# A minibinder for hydrogenase maturation protein hupD

The target is hydrogenase maturation protein hupD from Actinomycetes.

Target sequence: MSAAGPRPREGRTLVAGVGNIFLGDDGFGVEVVRRLDPANLPGEVDVADYGIRGLHLAFALLDGRYDTVILVDALPSDEPPGTLTVLRPEVGDAPTGDAAAVVDAHGMSPDVVLRLVRDLGGEIGQVVVVGCRPAVVADRMELSGAVRAAVDGAVDLIGDILRHPRLVGAGHGM

Starting minibinder: MKERRYKAKKKIYKELRATMDDFSKEELEKAERILRRNNKDLSEVIDELFKMLMEEYDEFLARQ

Predicted complex (target, then binder):
């Protein structure tokens, strides 16, 4: 019996849109994934609108055995509204700084979902967050002008990430 | 105060129950198979999720 050789990687990616479409720009992630067509994406990619259904997302992650999970979400920051950001957090990193938003605005933040999956014994490979800085998170069903203008760019950015998974966003810190 | 925490507790509990009610019978059966593969059951999921959400809320209160 020979020693185990290297095993070819079976790359599966989930692109998950999250957020509440009834809270203005918090619907960004859902709008972006609604514009993605898996037939036009490279590789083995599942695209899904999870909205605020964090527990459904958690079970999908436990079942799916994804090498990469791309979460598309509104992401508060000091950047101007509509700014797109790519983050590559390690699983188990510190959550966002707004716990009140987690309870009231999102139901289950992506941080809570990822922690739940880990606590239930799941393994998640690489996590990539495609975020858009929200302008308005309030009781309305439409994206603000600045965030709506960023949706097509986010779609293109996700495509670029899927084609070049290690290069896009890595230059954020120079 | 203590009244705000009690209200949050009730809201979180209601949201968790509503989330579970959204699962079809088939979805629940699939979830139970996934959980069994990971040596867990559904009650453990609910308990852990409730704990995590209350911890997040308690951290928020401590920062106020």
């Amino acid at each position: 019996m020979s020693a185990a050789g290297p095993r070819p990687r079976e790359g599966r990616t989930l692109v998950a849109g999250v957020g509440n479409i009834f809270l203005g720009d918090d619907g960004f992630g859902v709008e972006v994934v609604r514009r993605l067509d898996p037939a036009n994406l490279p590789g083995e990619v599942d695209v899904a609108d999870y909205g605020i259904r964090g527990l459904h997302l958690a079970f999908a992650l436990l079942d799916g055995r994804y090498d990469t999970v791309i979460l598309v979400d509104a992401l508060p920051s000091d950047e101007p509204p509509g700014t797109l950001t790519v983050l590559r957090p390690e699983v188990g990193d510190a959550p966002t700084g707004d716990a009140a938003a987690v309870v009231d605005a999102h139901g289950m933040s992506p941080d809570v979902v990822l922690r739940l999956v880990r606590d239930l014994g799941g393994e998640i490979g690489q996590v990539v967050v495609v975020g858009c800085r929200p302008a308005v998170v309030a009781d309305r069903m439409e994206l603000s002008g600045a965030v709506r203008a960023a949706v097509d760019g986010a779609v293109d950015l996700i495509g670029d990430i899927l084609r070049h998974p290690r290069l896009v966003g890595a230059g954020h810190g120079m | 105060m203590k009244e705000r925490r009690y209200k949050a507790k009730k809201k979180i509990y209601k949201e968790l129950r509503a989330t579970m009610d959204d699962f079809s019978k088939e979805e629940l059966e699939k979830a139970e198979r996934i959980l069994r593969r990971n040596n867990k059951d559904l009650s453990e999921v609910i308990d852990e999720l409730f704990k995590m959400l209350m911890e997040e809320y308690d951290e928020f209160l401590a920062r106020q």

All structures and binding effects described here are computed, and however plausible they seem, none has been measured.

## Contacts along the first and third helices

The first round swaps Y to F at position 57 of the binder, and the variant is predicted to match the starting design, which remains the template for further swaps. Both rings rest against the target's V103, suggesting that the hydroxyl adds little.

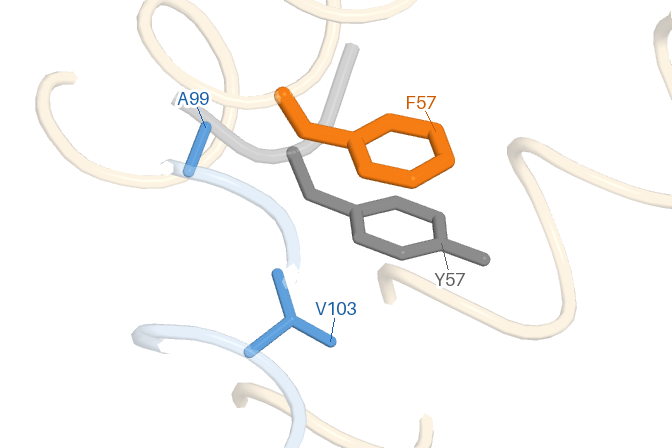
Y to F at position 57 beside target A99 and V103, with the old side chain gray, the new one orange and target residues blue. The close-ups each come from a single predicted structure, whose polar contacts are dashed; the text counts only contacts that most of the models share.

With E to A at position 27 and E to R at position 56, predicted engagement of the target wanes. In the template, E27 only grazes target H56, while E56 forms a salt bridge with target R115 and lies near the like-charged D111. Arginine could repel R115, but the variant cannot be placed reliably, and neither swap can be singled out.

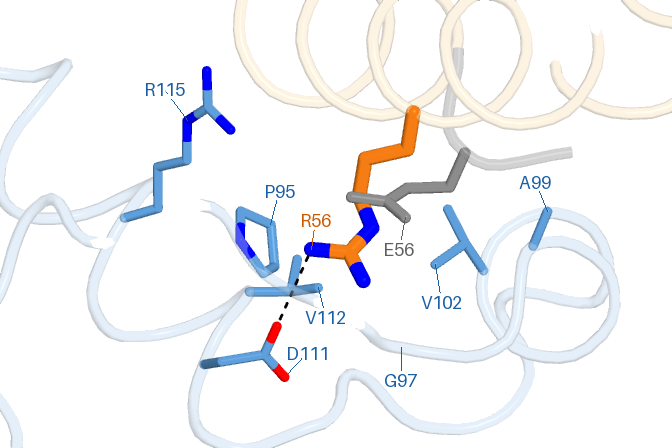
E to R at position 56, with target residues including D111, V112 and R115.

Carrying T to W at position 19 and Y to F at position 57, the binder is expected to bind much as before. Tryptophan keeps threonine's contact with target L55 and reaches G107 and M108, while F57 leaves target V103 and merely brushes A99. The broader contact at position 19 brings the pair no net benefit.

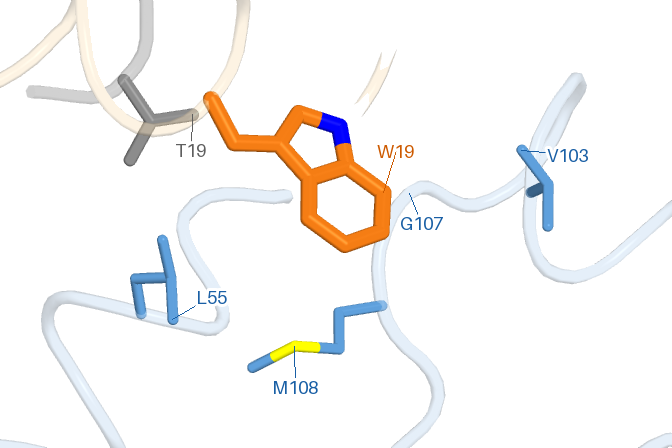
T to W at position 19, with target L55, V103, G107 and M108.

The computed outcome of L to W at position 49 is a loss of binding. Leucine, on the third helix, nestles against target M108 and L116. The variant has no dependable docked structure, but the indole may be too bulky for this space.

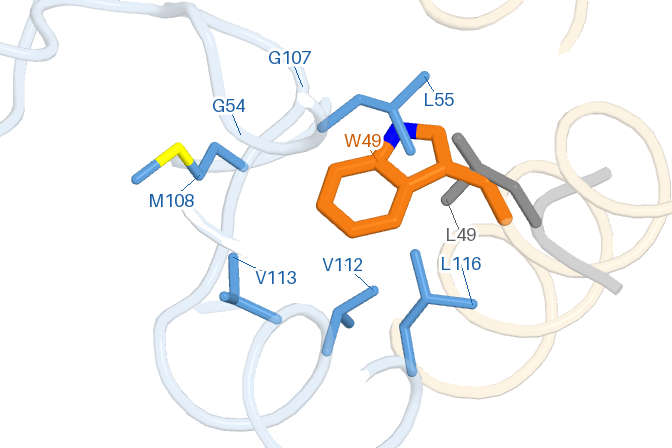
L to W at position 49, with target residues including L55, M108, V112 and L116.

Combining K to R at position 11 with K to I at position 40 gives a design predicted to equal the template. Position 11 trades a salt bridge with target D104 for packing against V103, and isoleucine in the binder's loop meets target L120 as lysine did. Binder K30 also loses its salt bridge with target D63. Neither swap is kept.

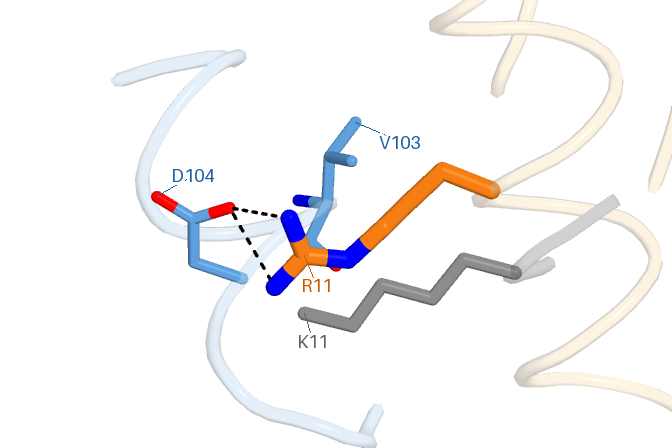
K to R at position 11, with target V103 and D104.

## The end of the second helix and the target's glycine loop

On swapping N to Y at position 38, modelled engagement intensifies greatly. Asparagine scarcely reaches target L62, L120 and G121. Tyrosine hydrogen-bonds to the backbone of L62 and lies against L62, G121 and G122. Glycines leave the main chain exposed, so this site probably suits a flat ring with a polar tip. The variant becomes the template.

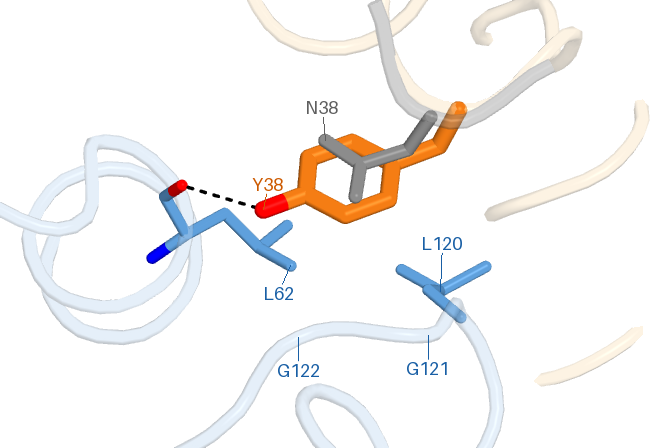
N to Y at position 38, with target L62, L120, G121 and G122.

With Y to D at position 38 and E to M at position 56, the binder is predicted to bind far less readily. No reliable complex emerges. Aspartate lacks the ring and reach behind Y38's contacts, a likely cause, although methionine also forfeits the salt bridge with target R115.

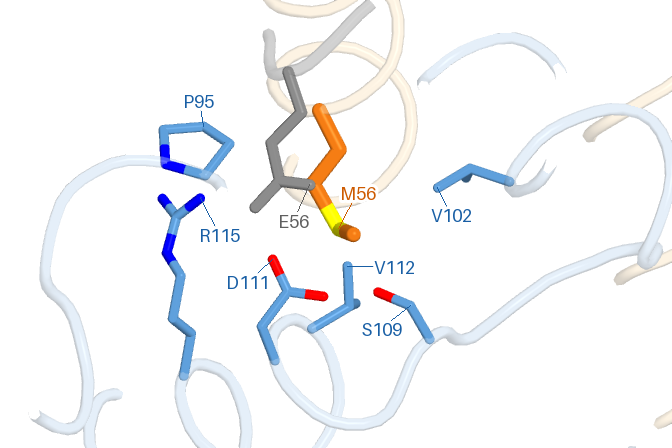
E to M at position 56, with the variant laid onto the earlier design's pose near target D111, V112 and R115.

## The patches around target V102 and F59

The predicted result of T to I at position 19 with E to V at position 56 is a gain in binding. Where threonine only skims target L55 and H106, isoleucine packs against both and against A105. Valine gives up the salt bridge with target R115, removes a negative charge near D111 and meets P95 and V102, while binder Y57 also gains contact with V102. Added nonpolar packing may explain the gain, though the two contributions cannot be separated. Both swaps enter the template.

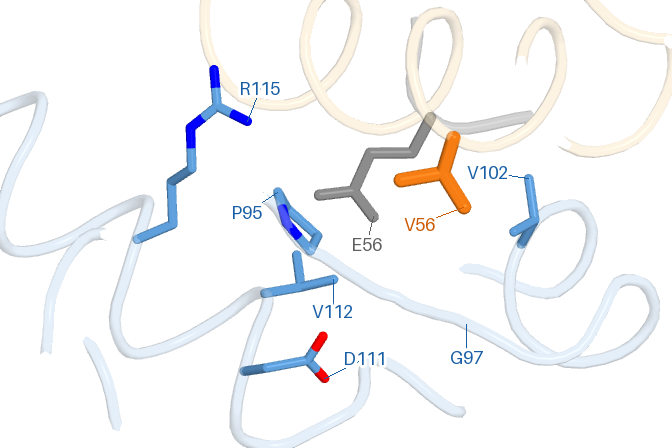
E to V at position 56, with target residues including P95, V102, D111 and R115.

The variant with E to S at position 27 is predicted to underperform the template by a wide margin. By this stage E27, on the second helix, forms a salt bridge with target R53 and a hydrogen bond with H56. Short, neutral serine presumably cannot replace them, and the variant's placement is uncertain.

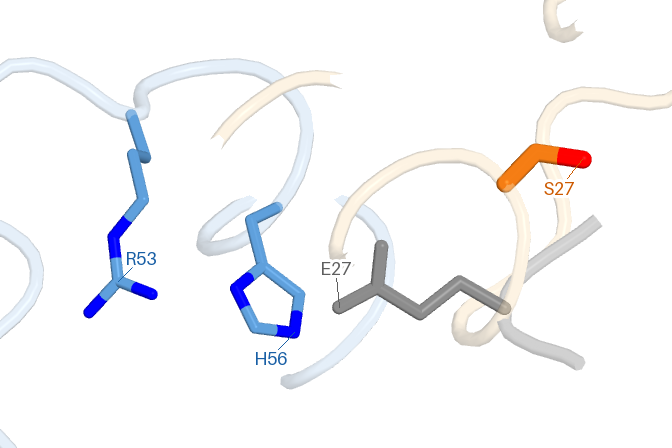
E to S at position 27, with target R53 and H56.

After F to Y at position 23 and A to K at position 31, computed engagement falls sharply. F23, in a binder loop, sits against target L55, H56 and F59, and A31 also touches F59. A hydroxyl or a long charged chain could disturb this largely nonpolar cluster, but there is no trustworthy complex and neither swap is isolated.

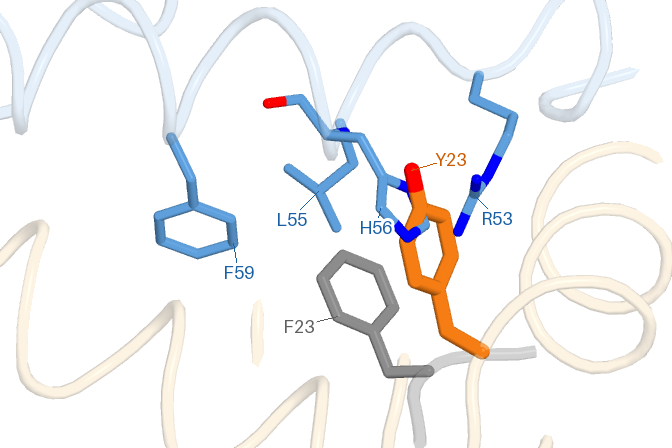
F to Y at position 23, with the variant laid onto the earlier design's pose beside target L55, H56 and F59.

Given A to V at position 31 alone, the binder is expected to bind less readily. Valine still contacts target F59, and binder L49 gains a contact with target L55, so the contacts do not explain the loss. A branched side chain may fit tightly here or suit the helix less well.

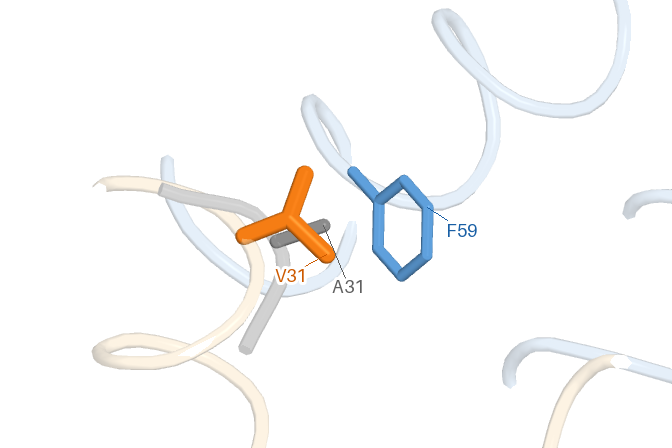
A to V at position 31, with target F59.

The modelled outcome of I to K at position 19 with F to L at position 60 is weaker binding. Lysine keeps target L55 and hydrogen-bonds to the backbone of D104, but loses A105 and H106. Leucine barely reaches target A99, on which phenylalanine rested, and binder Y57 loses target V102. The new hydrogen bond apparently cannot repay the reduced packing.

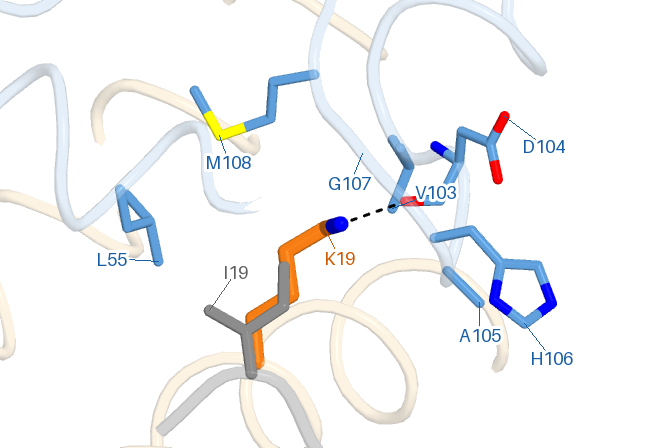
I to K at position 19, with target residues including L55, D104, A105 and H106.

A design with F to I at position 23 is predicted to fall far short of the template. The ring's contacts with target L55, H56 and F59 shrink to a glancing touch on L55, and new contacts elsewhere do not compensate. Hydrophobicity alone seems insufficient without the ring's breadth.

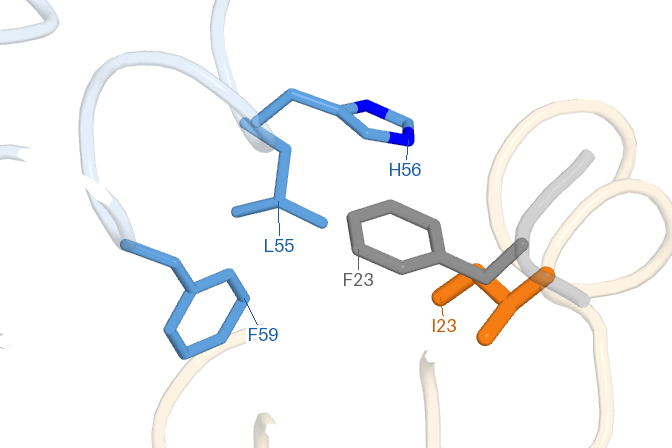
F to I at position 23, with target L55, H56 and F59.

## The target helices bearing L116 and D63

With E to I at position 48 and M to L at position 52, predicted engagement strengthens. Isoleucine keeps contact with target L116 and D119, adds L120 and removes a negative charge beside D119. Leucine retains methionine's contacts with target R115 and L116 and adds V112. Relieved repulsion and fuller packing are both plausible causes, and the pair joins the template together.

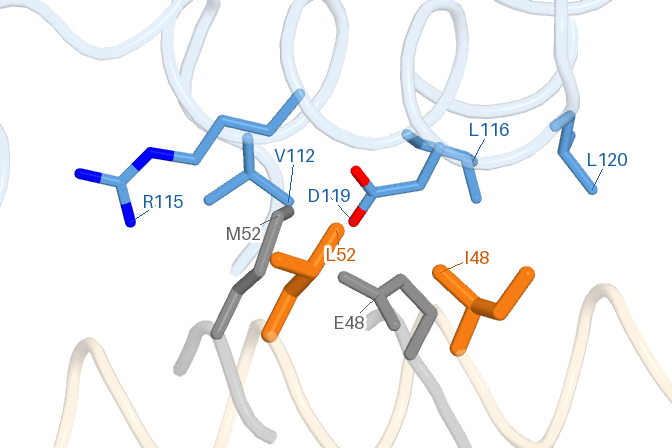
E to I at position 48 and M to L at position 52, with target V112, R115, L116, D119 and L120.

Bearing L to A at position 49 and E to M at position 55, the binder is expected to bind about as before. Position 49 shifts from target M108 to L116, and methionine loses the salt bridge with R115 without finding a lasting partner. Binder I48 and L52 lose contacts while M20, L53 and V56 gain them, perhaps balancing out. The template is unchanged.

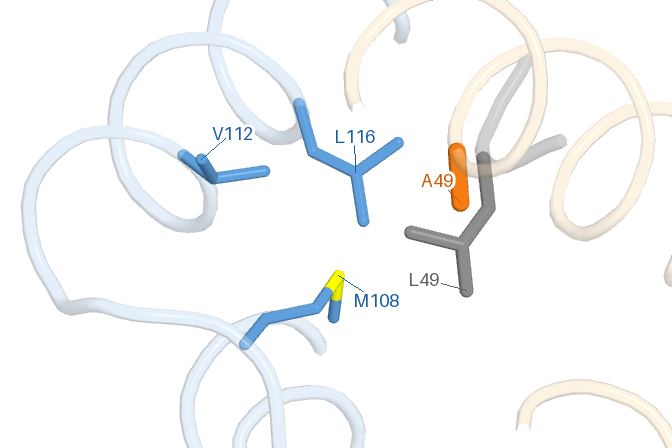
L to A at position 49, with target M108, V112 and L116.

The computed outcome of K to R at position 14 with K to E at position 30 is no real change in binding. Position 14 makes no lasting target contact either way. At position 30, a salt bridge with target D63 becomes a pairing of like charges, suggesting that this bridge matters little. Neither swap is carried forward.

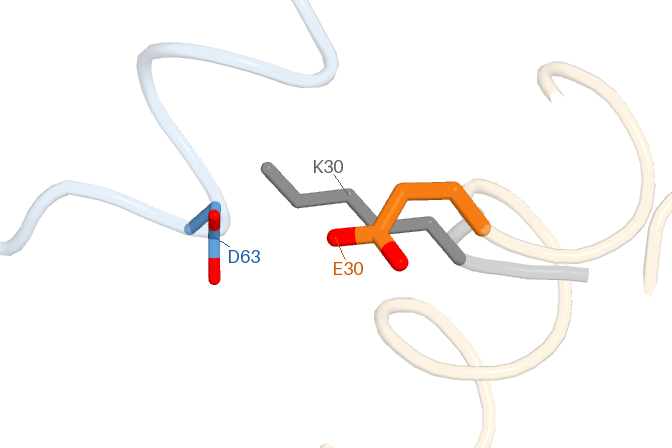
K to E at position 30, with target D63.

The combination of I to D at position 34 and L to R at position 49 is predicted to perform far below the template. I34 lies against target F59, L62 and D63, and L49 against M108. Both swaps put charge into largely nonpolar contacts, and aspartate could also repel D63. The variant cannot be docked with confidence, and either swap may be responsible.

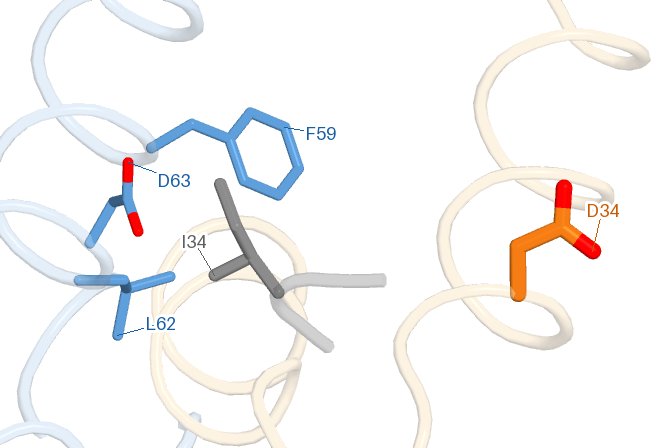
I to D at position 34, with the variant laid onto the earlier design's pose beside target F59, L62 and D63.

## What the target asks of a binder

The best design comes from round 14 and carries I19, Y38, I48, L52 and V56. It is predicted to bind far better than the starting design, with a confidently modelled interface.

Its sequence is: MKERRYKAKKKIYKELRAIMDDFSKEELEKAERILRRYNKDLSEVIDILFKLLMEVYDEFLARQ

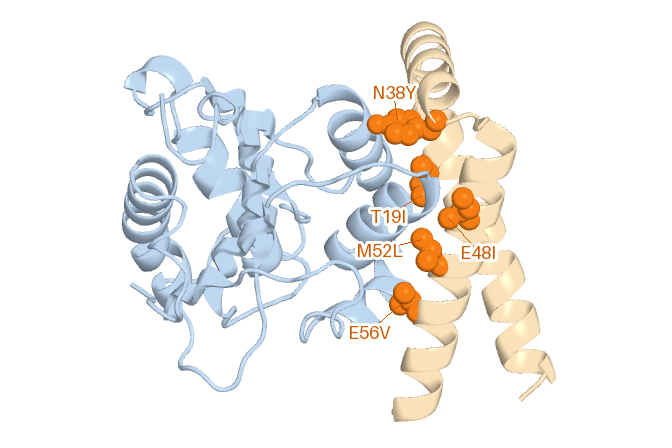
The final complex, with the target pale blue, the binder pale orange and the side chains that differ from the start as orange spheres.

The predictions favor a mostly nonpolar interface with a few well-placed polar groups. The clearest preferences, each supported by a single swap, are for tyrosine at position 38 against target L62 and the glycine loop, phenylalanine at 23 over target L55, H56 and F59, glutamate at 27 beside target R53 and H56, and a small alanine at 31 against target F59.

Evidence from paired swaps favors aliphatic side chains: isoleucine at 19 on target L55, isoleucine at 48 and leucine at 52 along target V112 to L120, valine at 56, and the original isoleucine at 34. The salt bridges from binder positions 11, 30, 55 and 56 appear dispensable in the combinations tried.

The predictions argue against extra bulk at positions 31 and 49, against losing the ring at 23 and against serine at 27. Less certainly, because those swaps come in pairs, they disfavor charged side chains at 19, 31, 34, 38 and 49.